# Side-chain changes in a minibinder against StbC

The target was the Pseudomonas plasmid stability protein StbC: MAAKKPPHPLQASEIERFERNLANWVKLDPADAIYHRFQGMLESQIATLQICQVITRHGAVKLLMRMGEARLENEATNAADKGVGLRLV

The starting design was a 71-residue minibinder: SKERIKEIVEMLKDIIAHLEFLIRYIKDFAKENSGSLSSPEKEELETLLEKKKQQLVNVKRILKEAEEALQ

Modelled complex:
Amino acid sequence: MAAKKPPHPLQASEIERFERNLANWVKLDPADAIYHRFQGMLESQIATLQICQVITRHGAVKLLMRMGEARLENEATNAADKGVGLRLV
Amino acid sequence: SKERIKEIVEMLKDIIAHLEFLIRYIKDFAKENSGSLSSPEKEELETLLEKKKQQLVNVKRILKEAEEALQ
Repeated sequence: MAAKKPPHPLQASEIERFERNLANWVKLDPADAIYHRFQGMLESQIATLQICQVITRHGAVKLLMRMGEARLENEATNAADKGVGLRLV
Repeated sequence: SKERIKEIVEMLKDIIAHLEFLIRYIKDFAKENSGSLSSPEKEELETLLEKKKQQLVNVKRILKEAEEALQ
């Protein structure tokens, strides 16, 4: 594996903020318009960090995967809590 | 519930502050790096800046609606 450059000075704080926003997003009601608007803002935030070179392309892919994982984890938890599985509500 | 709306209001205020920071950061990044950015890279940054300005307008509108719902 090749030697790595030091991370961008903003990388840690921006990833931490992303994770906080991600946790808040998955708590929103998917039937509410704000859920979908916030999803778009998170996706745009990842693109912003990549374009401004705060994260690498690989880092951007990792954050996008984090969004999908968090959504699926929340949906599975909500289905179990309700006792009747509606996977996609 | 009004308690949930209050949580959303605080979240939106934090998002607004961060969007204002990002708008400034993108402008400064483009200016400071103008000599090393290609023409397509400059265009990408301008498109990104405009998108962030539009997101800020949209989030401010949502915040105003949420605050009105609390009254």

The site was mostly helical, with nonpolar target residues such as Leu10, Phe38, Met41 and Ile51 alongside polar Glu14, Arg17, Arg37 and Ser44. The binder met it with helices 1 and 2. Each step altered the working design, meaning the best one so far. All structures and outcomes here are model predictions, untested by experiment.

## Step 1: F29Y and K51W

F29Y with K51W was computed to be unfavorable. Binder Phe29 in helix 1 had rested against target Cys52 and Gln53, while binder Lys51 in helix 2 only grazed target Ser44. The variant could not be placed reliably, leaving the roles of the added hydroxyl and bulky indole unresolved.

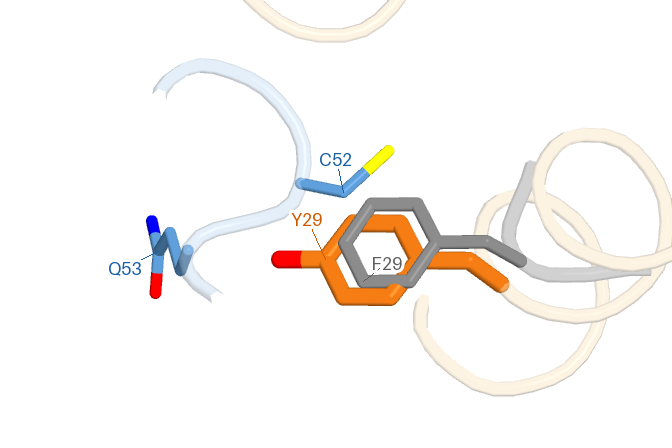
F29Y beside target Cys52 and Gln53, with the old side chain gray, the new one orange and target residues blue. Here and below, any dashes link polar atoms that lie close in one sampled model; the text follows the consensus of the predictions, so the two can differ.

## Step 2: L12F and Y25W

L12F with Y25W gave a much poorer predicted binder. Binder Tyr25 had hydrogen-bonded to target His8 and contacted Leu10 and Cys52; binder Leu12 lay just within reach of target Ile34. Enlarging both may have crowded helix 1, but no dependable complex emerged to show this.

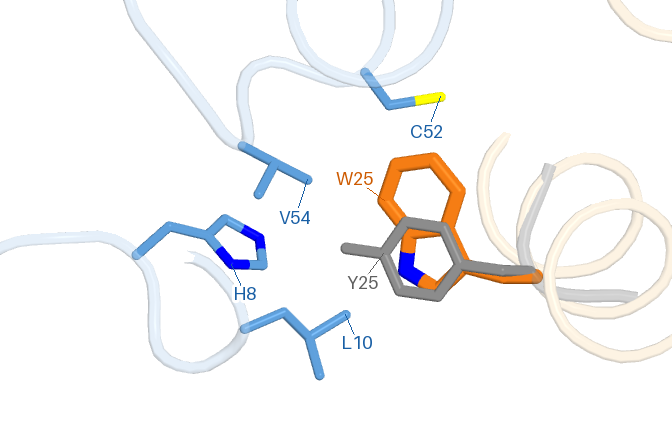
Y25W overlaid on the earlier pose, near target His8, Leu10, Cys52 and Val54.

## Step 3: R61E

R61E was computed to be neutral and was not kept. Binder Arg61 in helix 2 sat near target Arg37, another positive charge. Glutamate removed that pairing but formed no lasting contact, suggesting that the repulsion had cost little.

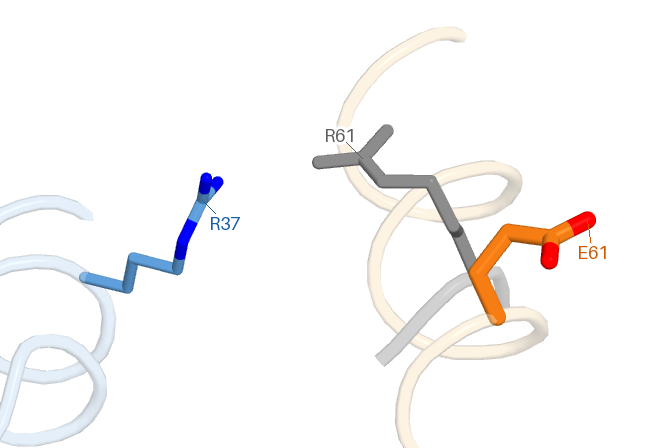
R61E beside target Arg37.

## Step 4: F21H and K51V

Together, F21H and K51V were computed to be strongly unfavorable. Binder Phe21 had covered target Leu10, a nonpolar partner less suited to histidine. At the binder's peripheral position 51, valine introduced a weaker helix former. Either could have mattered, and the variant's placement was uncertain.

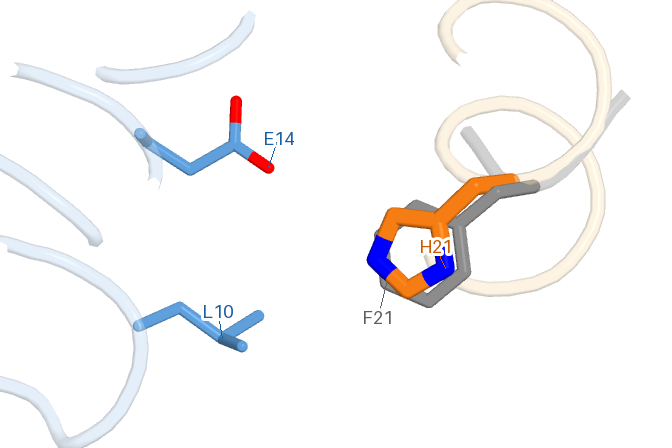
F21H overlaid on the earlier pose, near target Leu10 and Glu14.

## Step 5: R61Y

R61Y left predicted binding about the same and was set aside. Like glutamate, tyrosine found no stable partner, although binder Tyr25 gained contact with target Val54. Position 61 appeared to contribute little.

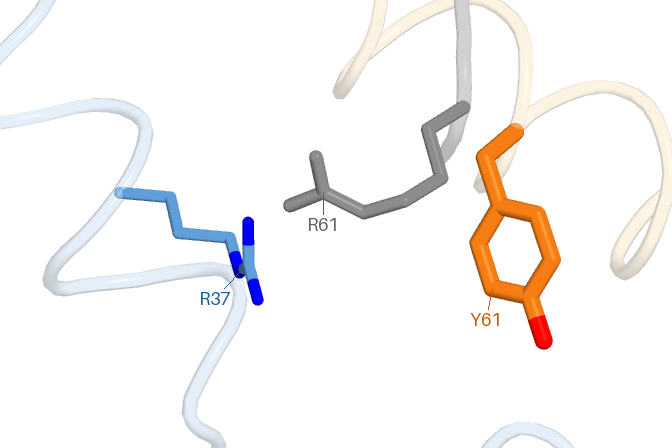
R61Y beside target Arg37.

## Step 6: H18N and F29Y

The H18N and F29Y variant was a much poorer predicted binder. Binder His18 in helix 1 had hydrogen-bonded to target Glu14 and leaned against Arg17. Asparagine shortened this side chain, while tyrosine added a hydroxyl to the ring facing target Cys52. No trustworthy arrangement resulted, and the effects could not be separated.

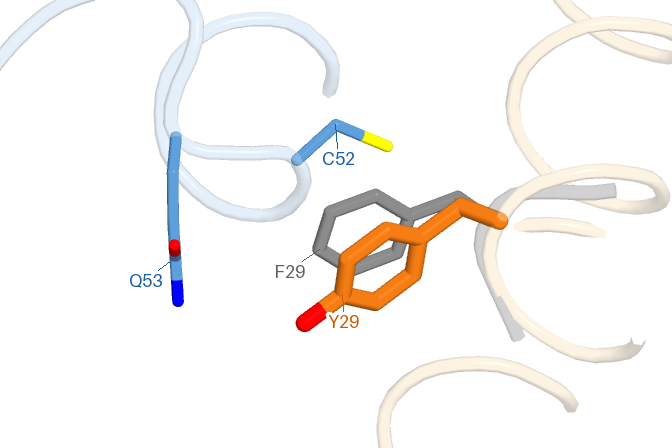
F29Y overlaid on the earlier pose, near target Cys52 and Gln53.

## Step 7: I15F and F29Q

I15F with F29Q was computed to be highly unfavorable. Binder Ile15 in helix 1 had sat against target Phe38 and Met41, where phenylalanine may have been too large. Glutamine also removed the ring that met target Cys52. Without a reliable complex, both explanations remained tentative.

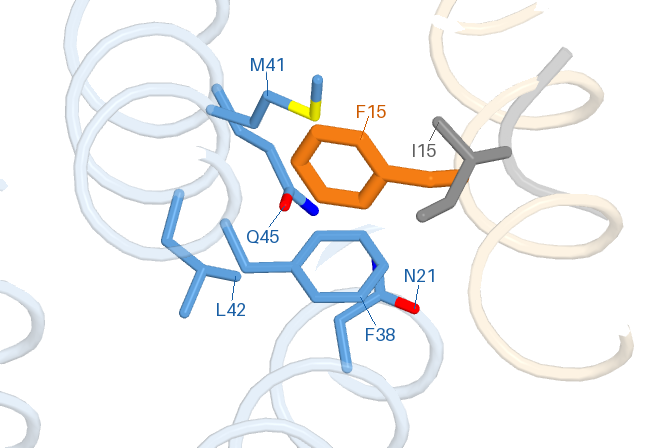
I15F among target Asn21, Phe38, Met41, Leu42 and Gln45.

## Step 8: H18Y and L45F

Combining H18Y and L45F produced a far poorer predicted binder. Larger aromatics replaced binder His18, beside target Glu14 and Arg17, and binder Leu45, beside target Ile51. Crowding at either helix was plausible, but the new contacts could not be established.

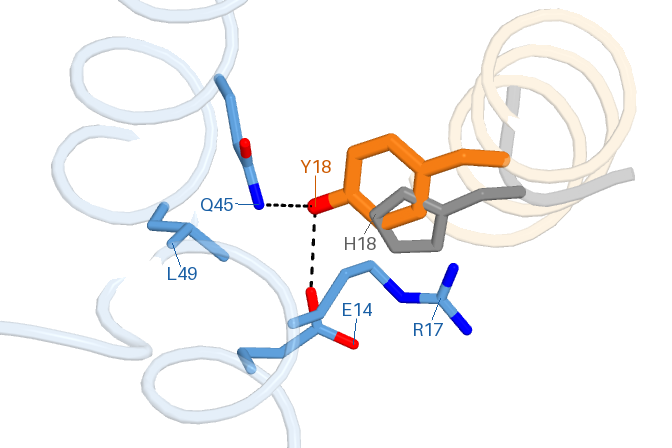
H18Y near target Glu14, Arg17, Gln45 and Leu49.

## Step 9: I15A

I15A was computed to be strongly favorable and entered the working design. Alanine still reached target Phe38 and Met41. Binder Leu12 now engaged target Ile34, and binder His18 settled against target Glu14 and Gln45. The small, helix-favoring residue probably let helix 1 sit closer. This apparently outweighed losses in helix 2, where binder Leu48 left target Ile51 and binder Lys52 lost its hydrogen bond to target Thr48.

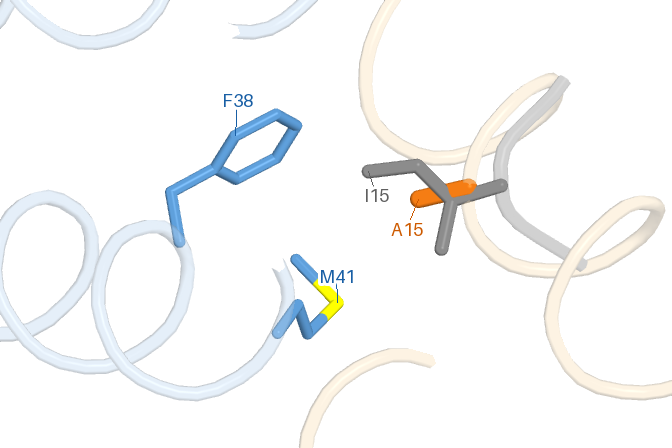
I15A beside target Phe38 and Met41.

## Step 10: H18Y

H18Y alone made a much poorer predicted binder. Tyrosine retained the hydrogen bond to target Glu14 and added one to Gln45. However, binder Phe21 lost target Leu10, and binder Gln55 lost its hydrogen bond to the backbone of target Gly40. The longer ring may have satisfied its neighbors while displacing the wider interface.

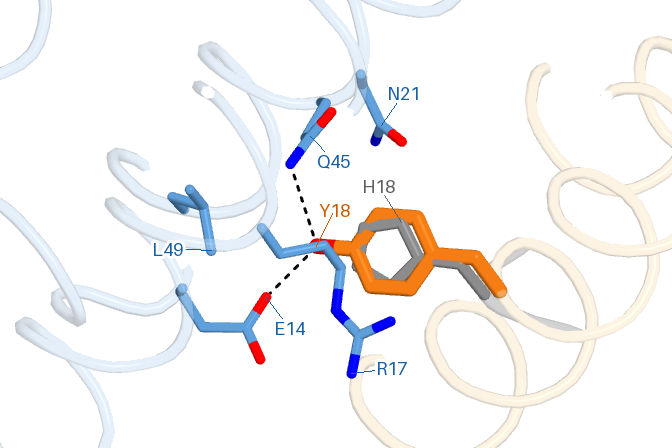
H18Y among target Glu14, Arg17, Asn21, Gln45 and Leu49.

## Step 11: H18R

H18R was computed to be very unfavorable. Arginine could in principle pair with histidine's partner, target Glu14, but it would also bring a long, positive side chain near target Arg17. Size or repulsion may have been responsible; the model found no convincing bound arrangement.

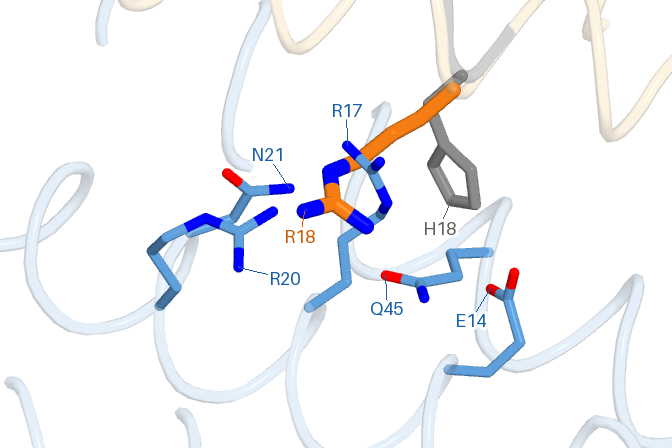
H18R overlaid on the earlier pose, near target Glu14, Arg17, Arg20, Asn21 and Gln45.

## Step 12: E44S

E44S yielded a poorer predicted binder. Binder Glu44 in helix 2 had lain against target Ile51, whereas serine made no persistent contact. Glutamate's methylene groups probably supplied nonpolar contact that the shorter residue could not.

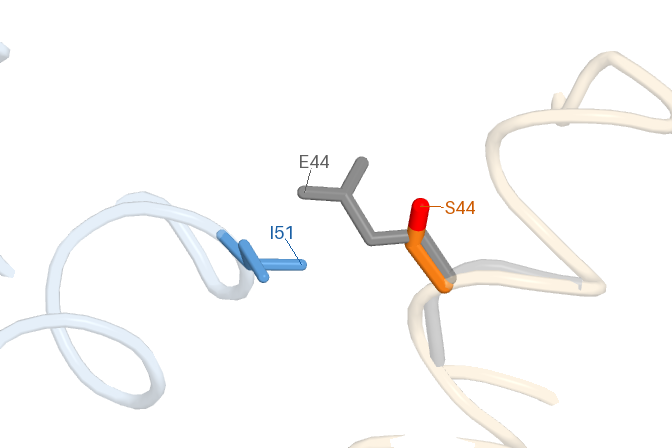
E44S beside target Ile51.

## Step 13: I62A

I62A was computed to be favorable and was carried forward. Binder Ile62 in helix 2 had pressed against target Arg37, while alanine only brushed that residue and target Ile34. Reduced contact did not itself explain the gain, though less crowding or a steadier helix might.

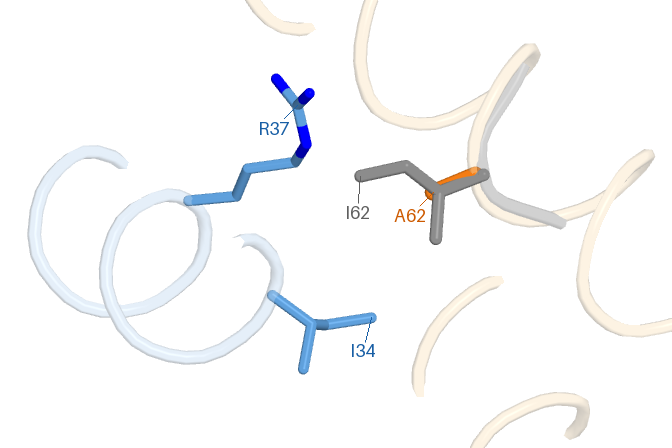
I62A beside target Ile34 and Arg37.

## Step 14: Y25M and K52L

Y25M with K52L gave a better predicted binder, and both were retained. Flexible, nonpolar methionine gave up target His8 and Leu10, kept Cys52 and Val54, and reached Leu49. Leucine lost lysine's hydrogen bond to target Ser44 and only skimmed Ser44 and Thr48. Binder Leu22 gained contact with target Gln45 and Thr48, while binder Asp14 lost a salt bridge to target Arg20. Closer packing may have offset the polar losses, but neither change could be credited alone.

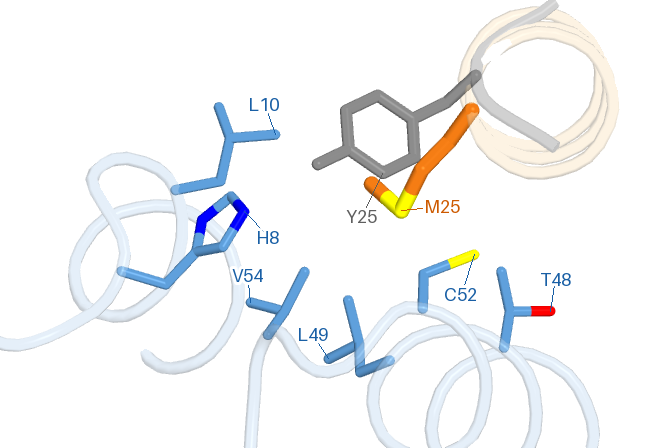
Y25M among target His8, Leu10, Thr48, Leu49, Cys52 and Val54.

## Step 15: L45I

L45I was computed to be neutral and was not adopted. Both isomers contacted target Ile51, which binder Phe29 and Leu48 now also reached. Binder Ile26 shifted from target Thr48 to Cys52, suggesting an alternative packing of similar quality.

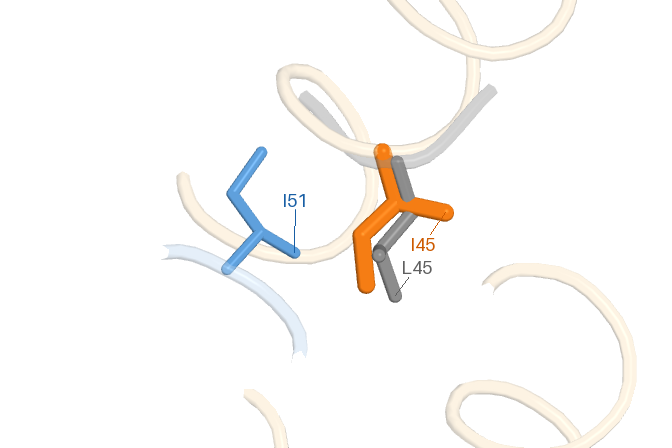
L45I beside target Ile51.

## Step 16: H18N and M25L

H18N with M25L was a comparable predicted binder, so the working design stood. Asparagine exchanged the hydrogen bond to target Glu14 for one to Gln45 and contacted Arg17 and Met41. Leucine kept target Cys52 but lost Leu49 and Val54. Binder Met11 and Leu12 left target Phe38, while binder Arg4 and Met11 gained target Lys27. Histidine thus appeared replaceable by a compact polar residue, at least in this combination.

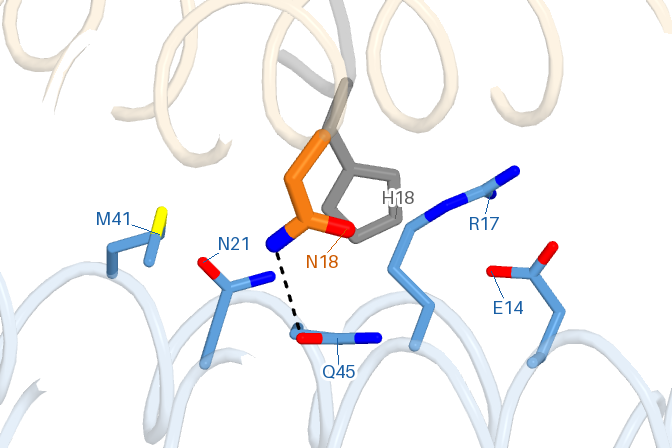
H18N among target Glu14, Arg17, Asn21, Met41 and Gln45.

## Step 17: L22S and L48V

L22S with L48V was computed to be unfavorable. Binder Leu22 had covered target Gln45 and Thr48, but serine scarcely reached Thr48. Binder position 48 traded target Ala47 and Thr48 for Ile51. Binder His18 also switched hydrogen-bond partners, and binder Phe21 lost target Leu10. Thinner nonpolar cover around target Thr48 was a possible cause, with neither change isolated.

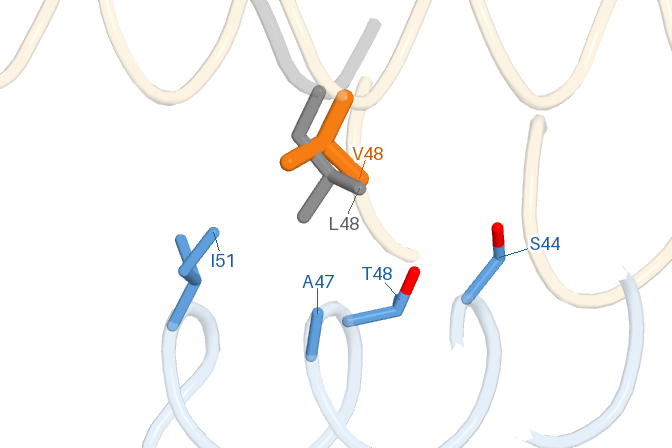
L48V near target Ser44, Ala47, Thr48 and Ile51.

## Step 18: L48M

L48M made little difference to predicted binding and was not kept. Methionine retained target Ala47 and replaced contact with Thr48 by Ser44 and Ile51, apparently an even exchange between similarly sized nonpolar residues.

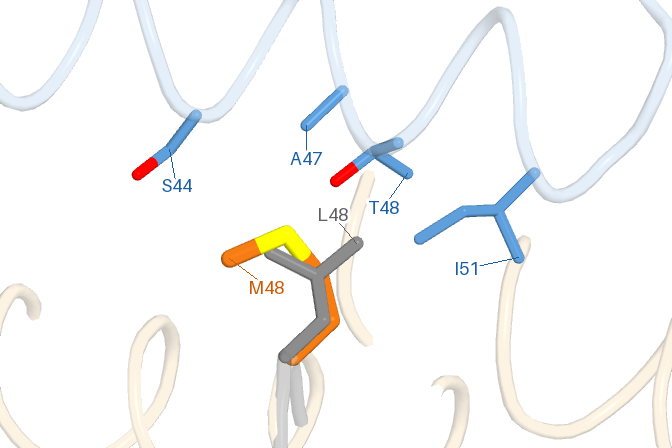
L48M near target Ser44, Ala47, Thr48 and Ile51.

## The final design and the target's preferences

The best design carried I15A, Y25M, K52L and I62A and was a far better predicted binder than the starting design: SKERIKEIVEMLKDAIAHLEFLIRMIKDFAKENSGSLSSPEKEELETLLEKLKQQLVNVKRALKEAEEALQ

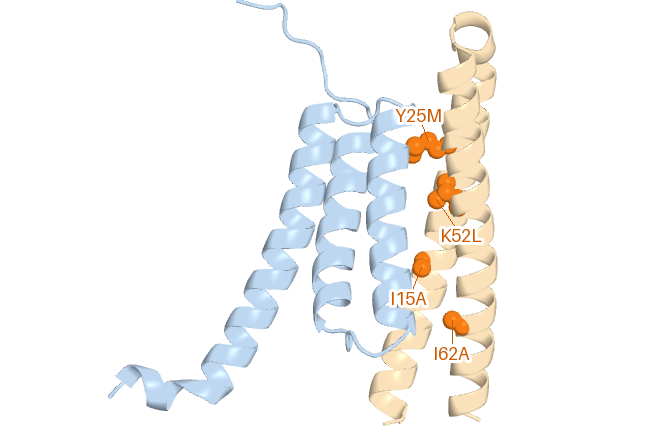
The final complex, with the target pale blue, the binder pale orange and side chains differing from the start as orange spheres.

The predictions favored a largely nonpolar binder face with small residues at selected positions. Alanine at 15, against target Phe38 and Met41, gave the clearest gain, and alanine at 62 also helped. Position 18 suited a compact polar side chain near target Glu14 and Gln45: histidine, or asparagine when paired with M25L. Binder Met25 and Leu52 were favored as a pair.

In the model, binder Met11, Leu12, Leu19, Phe21, Leu22, Ile26 and Phe29 carried the rest of the helix 1 interface. Helix 2 favored enough length at 44 to reach target Ile51 and medium-sized nonpolar residues at 45 and 48. Binder Gln55, never varied, hydrogen-bonded to target Gly40 and Ser44.

The predictions argued against tyrosine or arginine at binder position 18 and serine at 44, and showed no benefit from removing the positive charge at 61. On the weaker evidence of paired changes, they also discouraged added aromatic bulk at 12, 15, 25 or 45 and more polar residues at 21, 22 or 29.